A phenylalanine, set on a helix among valines and lysines, was the one aromatic residue of the site studied on the target, a DUF2007 domain-containing protein from Bacteroidota. Facing it was a minibinder of 89 residues. All structures and binding outcomes described here came from prediction, and none was measured.

Target sequence: MKDWVCIYTSQKLQEAEMMKGLLSFNEINNVVVNKQDSAYMFGEFEIYVNRDDVVKAKFVLKTNNQRTKNQK

Starting binder sequence: MSKKAKIKAARKAILAKALKAVNKFRKKLEKIVRNADGSKSLKRAVRITDIVLDKYVFYDDLIDNSKSVKKMKRYLKKFIVEAKAVLAQ

The predicted pose of the binder on its target:
């Protein structure tokens, strides 16, 4: 049995869906969990991956962010 | 090739080396996570991952914003040394 680990959070669904797409493109299984209170928009969207993929997922998201930022 | 173009080419090559280095650290960290035998060992491996990635971001930004190839090479060396030290703890 493999543990699921939270590797990304955002208050914006759009950002979480973008990261989900990037993880899925890299063949990393993921689950987006909505922890926001719909009435007050408190909380965040969280993305979980299997523990065996935690390192790869964090690298994919972080290095993609750096590449996108530096391409200006 | 102009001096400005030579500096831009060197920066691109140094940034590529930084990306190669971070991917080597990734492979080592993947082995550590795979071999973690409890939640405390996993949390420590994840913390080391976050530290290495934060250092990558910090030095990648310094390299990208530098106009001195000498400084760019120094920043790359500092990243590699510091990331190795974190992995060795």
């Amino acid at each position: 049995m493999k543990d699921w680990v939270c590797i990304y959070t955002s208050q914006k669904l759009q950002e979480a869906e973008m990261m989900k797409g990037l993880l899925s493109f890299n063949e990393i299984n993921n689950v987006v969990v909505n922890k926001q209170d719909s009435a007050y928009m408190f909380g965040e969207f969280e993305i979980y991956v299997n523990r065996d993929d935690v390192v790869k997922a964090k690298f994919v998201l972080k290095t993609n962010n750096q590449r996108t930022k530096n391409q200006k | 090739m102009s001096k400005k173009a030579k500096i831009k080419a060197a920066r691109k090559a140094i940034l590529a080396k930084a990306l190669k280095a971070v991917n080597k650290f990734r492979k080592k960290l993947e082995k550590i996570v795979r071999n973690a035998d409890g939640s405390k060992s996993l949390k420590r491996a994840v913390r080391i991952t976050d530290i290495v990635l934060d250092k990558y971001v910090f030095y990648d930004d310094l390299i990208d914003n530098s106009k001195s190839v000498k400084k760019m090479k120094r920043y790359l060396k500092k990243f590699i040394v510091e990331a190795k030290a974190v992995l060795a703890q």

The binder's first helix covered that ring, target Phe59, and nearby Val55 with residues including Val22, Arg26 and Leu29. On its second helix, Thr49, Asp50 and Leu53 lay against target Lys58, while Asp60 and Asp61 hydrogen-bonded to target Gln66. Each variant was made from, and compared with, the template: the best design so far, initially the starting sequence.

Mutating Thr49 to Asn and Asp54 to Leu in the second helix was predicted to weaken binding greatly. Thr49 had nestled among target Val55, Lys58 and Phe59, whereas Asp54 had only grazed target Lys62. The variant could not be placed reliably on the target, so its contacts were unknown, and neither mutation could be singled out.

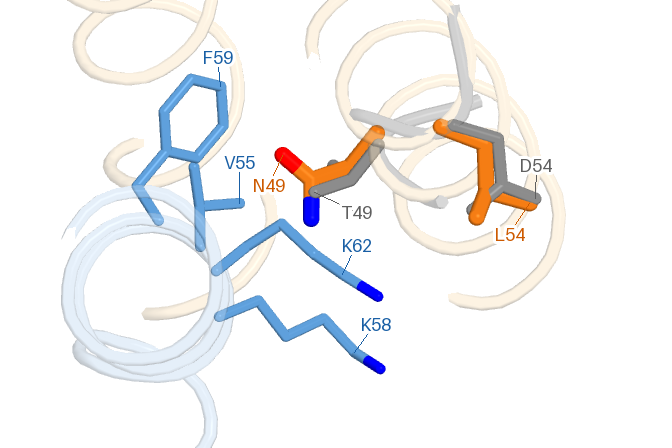
Thr49 to Asn and Asp54 to Leu, laid onto the template's pose, with old side chains gray, new ones orange and target Val55, Lys58, Phe59 and Lys62 blue. Dashes in these pictures mark polar contacts in a single prediction; the description keeps to bonds found in a majority of the models.

The variant combining Leu19 to Thr with Asp50 to Glu was predicted to bind worse. Glutamate preserved the salt bridge to target Lys58, although binder Thr49 lost touch with that lysine. In the first helix, the shorter threonine gave up leucine's contact with target Thr63. Either loss of packing could have contributed.

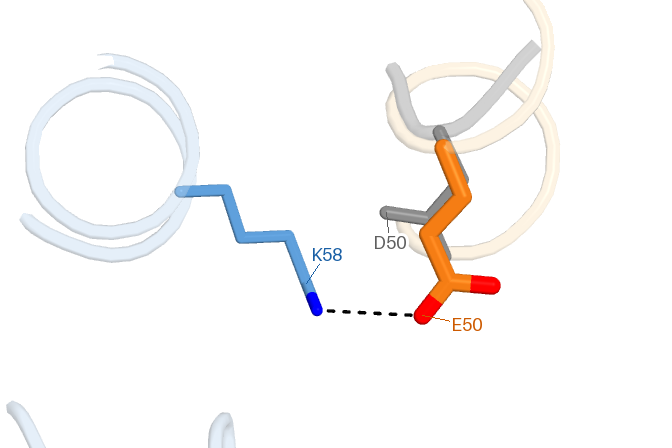
Asp50 to Glu, beside target Lys58.

Val46 to Ile left predicted binding about the same. At this second-helix position, valine had skimmed target Val54 and Lys58, and the slightly larger isoleucine settled against Val54. The closer nonpolar contact apparently added little, and the template kept valine.

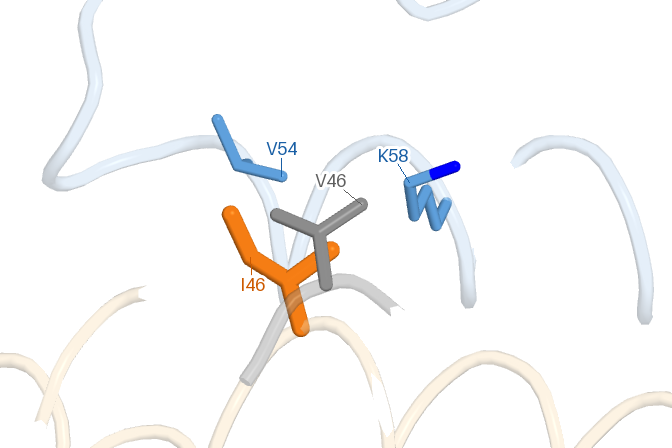
Val46 to Ile, with target Val54 and Lys58.

Changing Arg34 to Ser was expected to make little difference. Neither side chain, late in the first helix, held a lasting contact with the target, which probably explained why the positive charge was dispensable. The mutation was not retained.

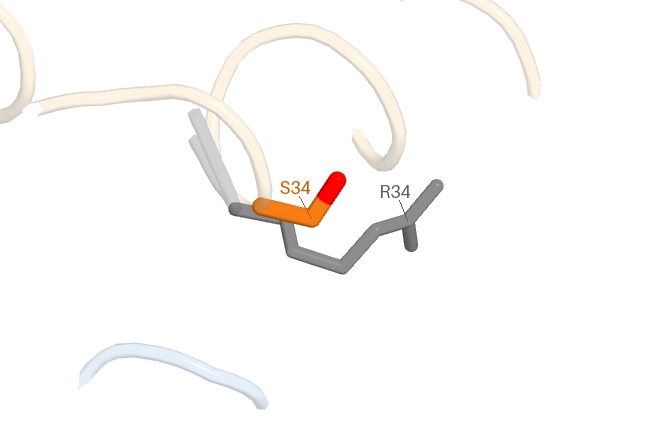
Arg34 to Ser, with no target residue near enough to be drawn.

With Val33 mutated to Leu, the binder was predicted to bind more tightly, and this variant became the template. Valine, in the first helix, had rested on target Val55 and made a backbone hydrogen bond to target Arg51; leucine lay against target Asp52 instead. Its longer reach may have suited this end of the site, though the exchange of contacts did not by itself explain the gain.

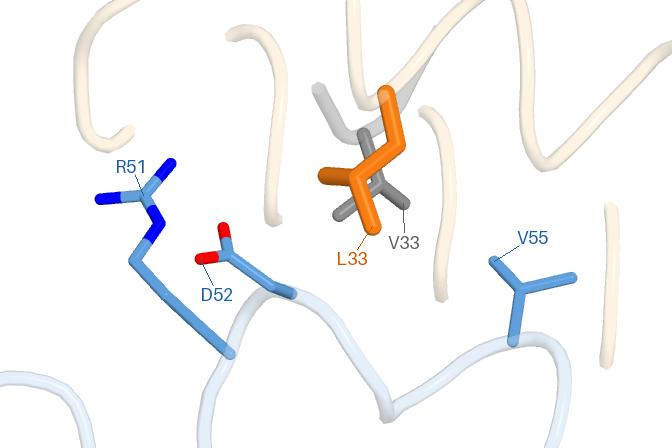
Val33 to Leu, near target Arg51, Asp52 and Val55.

Together, Arg26 to Tyr and Leu29 to Ala were expected to hurt badly. Tyrosine kept arginine's contact with target Phe59 and extended to Val55 and Lys56, and binder Asn23 also met the Phe59 ring. Alanine, however, scarcely reached Val55, where leucine had covered both Val55 and Phe59. Losing that hydrophobic cover may have outweighed the added contacts, although a poor fit of the tyrosine was also possible.

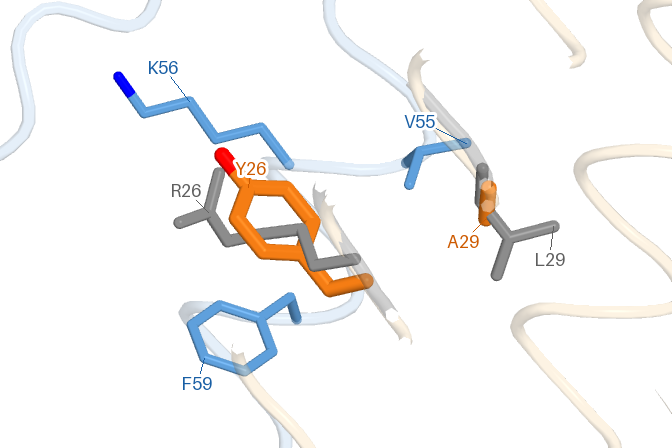
Arg26 to Tyr and Leu29 to Ala, facing target Val55, Lys56 and Phe59.

Asp60 to Phe gave a variant predicted to bind more weakly. The aspartate had hydrogen-bonded to target Gln66 and Asn70, while the ring merely leaned on Gln66. A phenyl group cannot replace a carboxylate as a partner for amides, and this was the likely cost, even though binder Leu33 gained contact with target Val55.

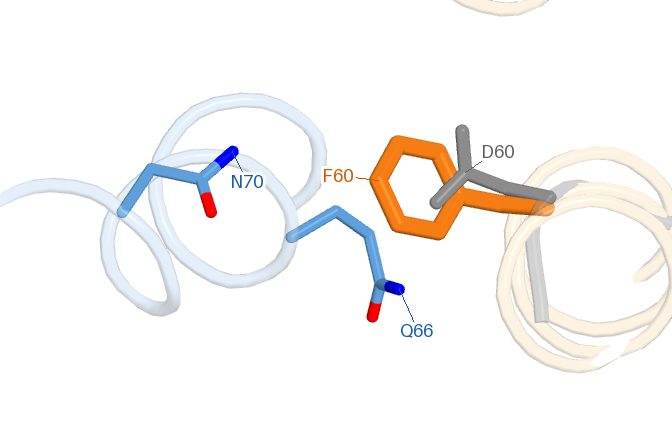
Asp60 to Phe, with target Gln66 and Asn70.

A large loss of binding was predicted for Asp61 to Ser. Aspartate had supplied a hydrogen bond to target Gln66 and a salt bridge to target Lys69, and the short, neutral serine maintained neither. Binder Leu33 again picked up target Val55, to no evident benefit. As a lone mutation, this pointed to the carboxylate as an anchor for the second helix.

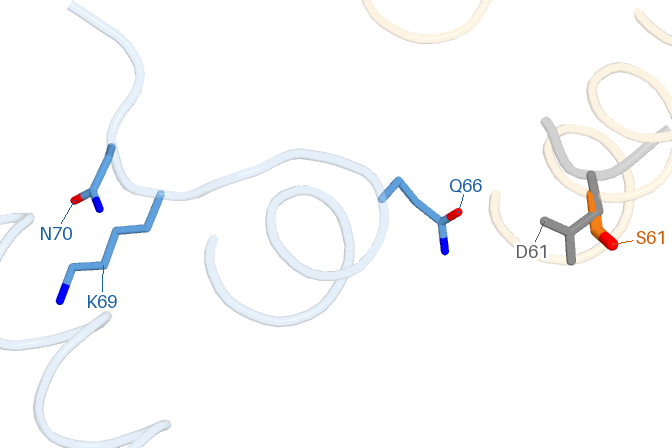
Asp61 to Ser, with target Gln66, Lys69 and Asn70.

The Leu33 to Trp variant was predicted to bind worse. Leucine's contact with target Asp52 disappeared, and the indole found no stable partner. Since leucine had also outperformed valine, the position seemed to reward a particular size and shape more than hydrophobic bulk as such.

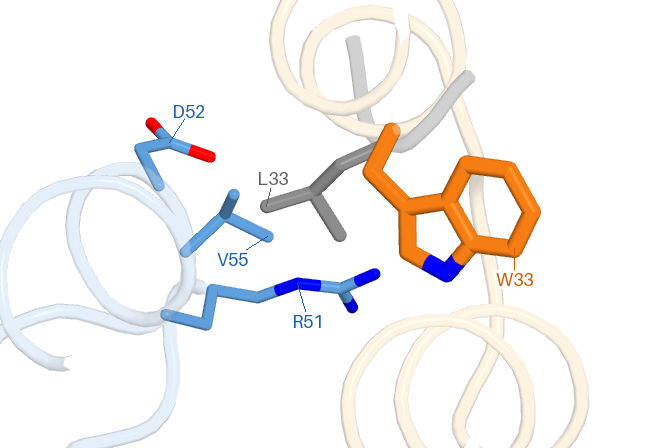
Leu33 to Trp, near target Arg51, Asp52 and Val55.

Pairing Tyr56 to Phe with Asp61 to Ile was expected to hurt severely. In the template, Tyr56 had lain along target Thr63 and Gln66, close to the polar links from Asp61 to target Gln66 and Lys69. No trustworthy arrangement of the new complex emerged. The serine result made the missing carboxylate a plausible cause, but removal of the tyrosine hydroxyl was not tested separately.

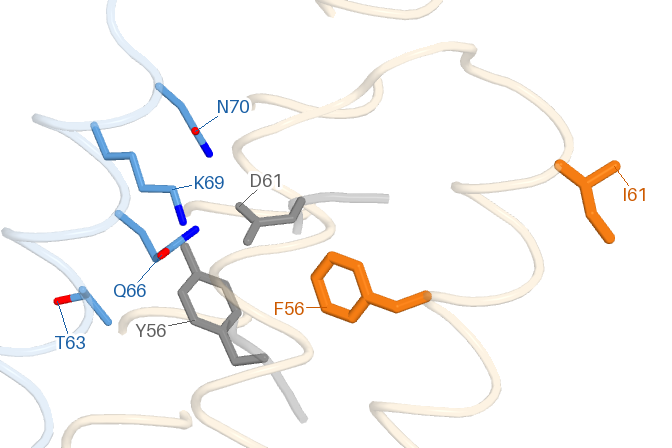
Asp61 to Ile and Tyr56 to Phe, laid onto the template's pose, with target Thr63, Gln66, Lys69 and Asn70.

Mutating Arg26 to Met and Asp60 to Thr was predicted to tighten binding, and both were carried into the new template. Methionine touched target Val55 as well as Phe59, offering a flexible, uncharged chain to a nonpolar patch. Threonine retained the hydrogen bond to target Gln66 that phenylalanine had forfeited, though not the one to Asn70, and binder Val57 no longer rested against Gln66. Better hydrophobic packing was a reasonable explanation, but the credit could not be divided.

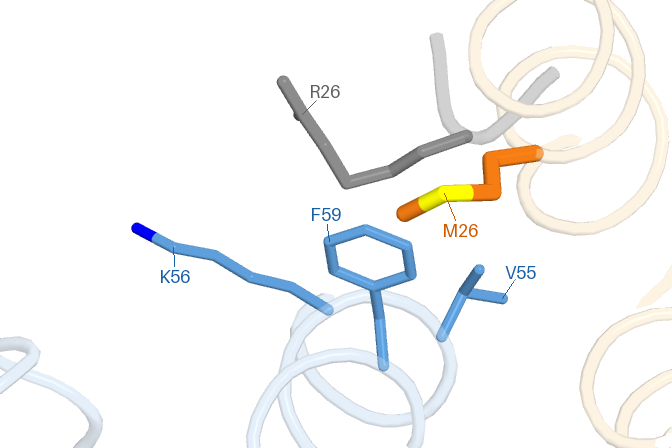
Arg26 to Met, facing target Val55, Lys56 and Phe59.

Much weaker binding was predicted when Arg34 to Met was combined with Leu42 to Asn. Position 34 stayed on the fringe of target Arg51 and Asp52. Leu42, in the second helix, had in this template rested on Val5 of a target strand; asparagine hydrogen-bonded to target Arg51 instead. Given the earlier tolerance at position 34, trading a nonpolar contact for a bond that competes with water seemed the likelier fault.

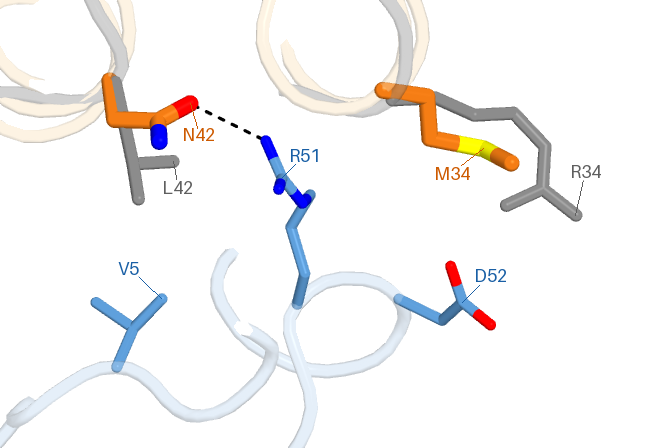
Leu42 to Asn and Arg34 to Met, with target Val5, Arg51 and Asp52.

The variant carrying Glu30 to Ile and Asp64 to Ser was predicted to bind about as well as the template. Isoleucine met target Val55 just as glutamate had, suggesting that the glutamate's methylene groups already sufficed. Binder position 64 had no persistent partner before or after. Neither mutation was kept.

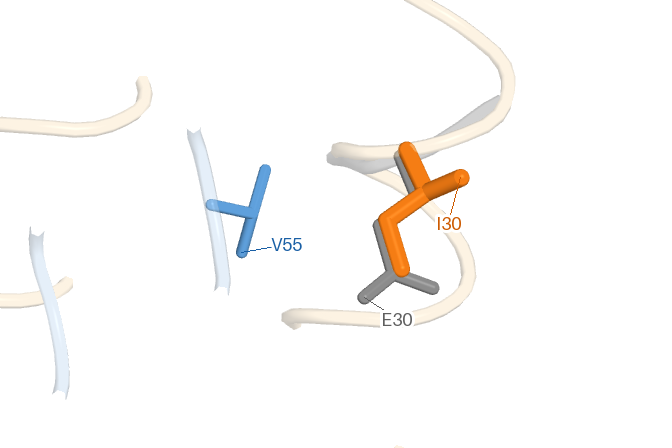
Glu30 to Ile, beside target Val55.

Leu53 to Asn, made along with Asp64 to Gln, was expected to hurt greatly. Leucine had fitted between target Phe59 and the long side chains of Lys58 and Lys62. Asparagine lost Lys58, and Gln64 only brushed target Asn70. Although binder Val22, Thr49 and Val57 gained contacts, Met26 left target Phe59, Leu42 left target Val5, and Asp50 lost a salt bridge to target Lys62. A polar amide at the center may thus have unsettled the whole interface.

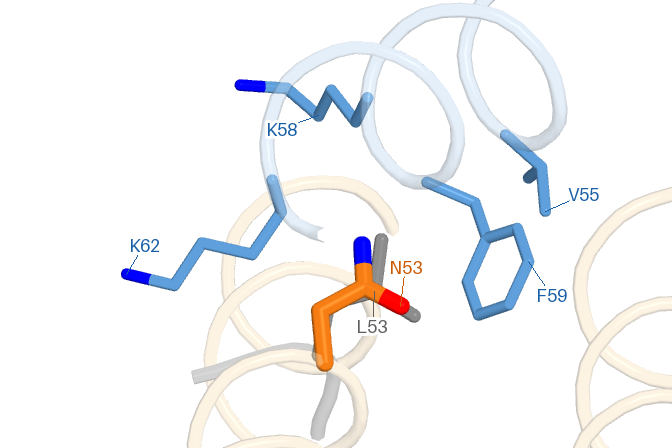
Leu53 to Asn, among target Val55, Lys58, Phe59 and Lys62.

Predicted binding was essentially unchanged by Arg34 to His. Histidine formed a hydrogen bond to target Asp52, which arginine had hardly reached, while binder Val57 lost a backbone hydrogen bond to target Gln66. These changes may have offset each other, or a bond at the rim may have been worth little. Arginine stayed in the template.

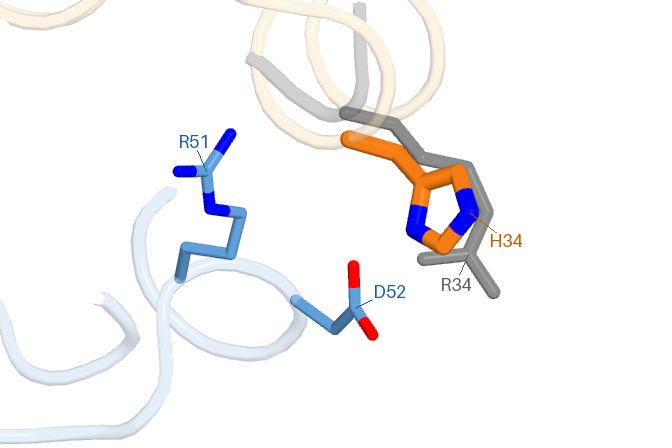
Arg34 to His, near target Arg51 and Asp52.

With Leu53 changed to Ala, the binder was predicted to bind more weakly. Alanine still touched target Phe59 and Lys62 but not Lys58, and new contacts from binder Val22, Thr49 and Val57 did not compensate. This lone mutation isolated the value of the leucine, which presumably filled space that a methyl group could not.

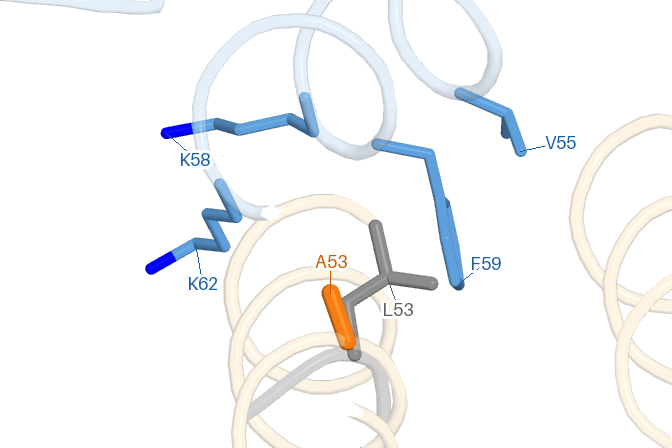
Leu53 to Ala, among target Val55, Lys58, Phe59 and Lys62.

Combining Leu33 to Ala with Asp61 to Ile gave far worse predicted binding. In this template, Leu33 had a backbone hydrogen bond to target Arg51 and leaned on target Val54; alanine kept only the bond. Isoleucine lost aspartate's link to target Gln66. Contacts also shifted elsewhere, with some gained but those from Leu42 to target Val5, Asp50 to target Lys62 (the salt bridge) and Tyr56 to target Phe59 lost. The result agreed with the other replacements of Asp61, though alanine may have added to the damage.

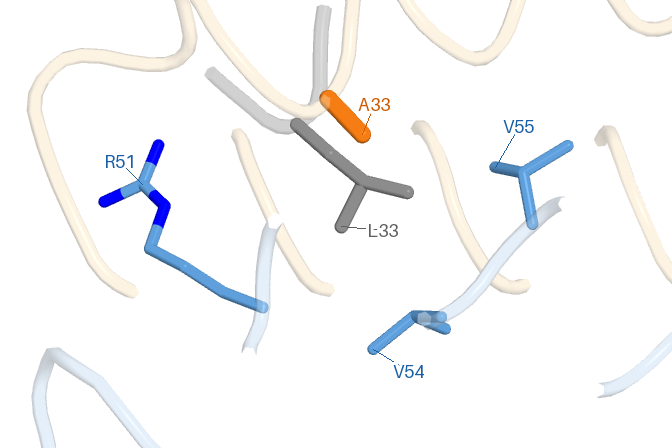
Leu33 to Ala, with target Arg51, Val54 and Val55.

Glu30 to Pro was expected to hurt. Proline still touched target Val55, and binder Leu42 gained contact with target Arg51, so the contacts offered no explanation. Proline lacks the backbone NH used in helical hydrogen bonding, and it may have distorted the first helix.

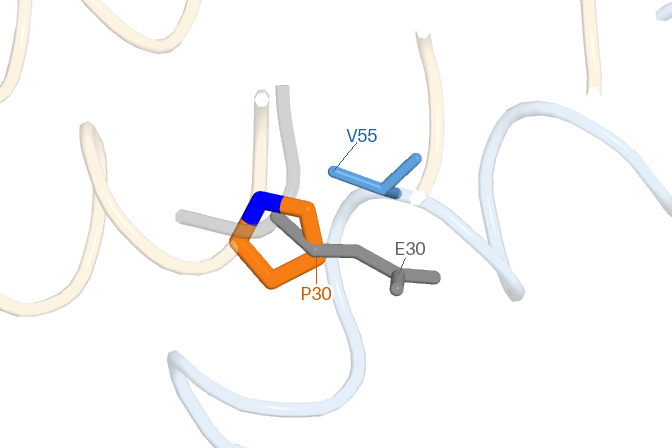
Glu30 to Pro, beside target Val55.

For Glu30 to Arg, no appreciable change in binding was predicted, and the template stood. Contact with target Val55 survived the reversal of charge. With glutamate, isoleucine and arginine all tolerated, the position seemed to need only some hydrocarbon surface on a regular helix.

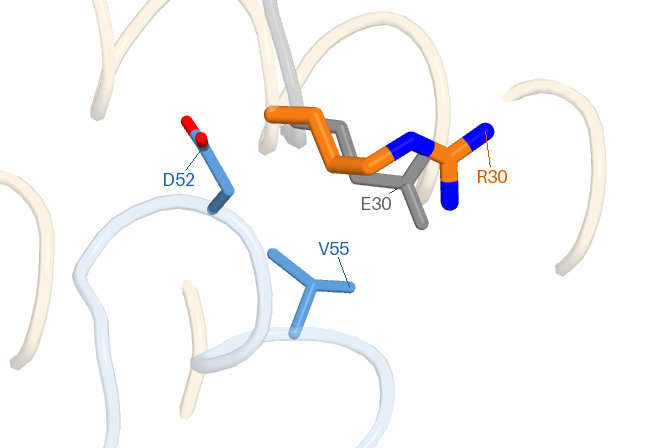
Glu30 to Arg, with target Asp52 and Val55.

The best design overall carried Arg26 to Met, Val33 to Leu and Asp60 to Thr. It was predicted to bind far better than the starting binder, and its interface was modelled with confidence.

Final binder sequence: MSKKAKIKAARKAILAKALKAVNKFMKKLEKILRNADGSKSLKRAVRITDIVLDKYVFYTDLIDNSKSVKKMKRYLKKFIVEAKAVLAQ

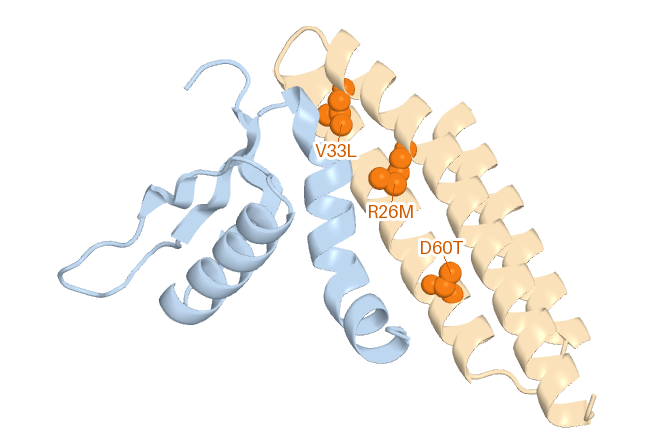
The whole final complex, with the target pale blue, the binder pale orange and side chains that differ from the start as orange spheres.

The predictions favored a nonpolar center over target Val55 and Phe59, built from binder Met26, Leu29, Thr49, Leu53 and Tyr56, with the most direct evidence for Leu53. At one end, they preferred leucine to valine or tryptophan at binder position 33, near target Arg51 and Val54, and probably a nonpolar residue at 42 against target Val5. Alongside, binder Asp50 paired with target Lys58 and Lys62, and Asp54 with Lys62. At the other end, target Gln66 was best served by hydrogen-bonding partners: a small polar residue at binder position 60 and, above all, aspartate at 61.

Binder positions 30, 34 and 46 accepted some substitutions without predicted gain. The changes to avoid were shrinking the central leucines or making Leu53 polar, removing the carboxylate at 61, placing large aromatic rings at 33 or 60, and putting proline into the helix at 30.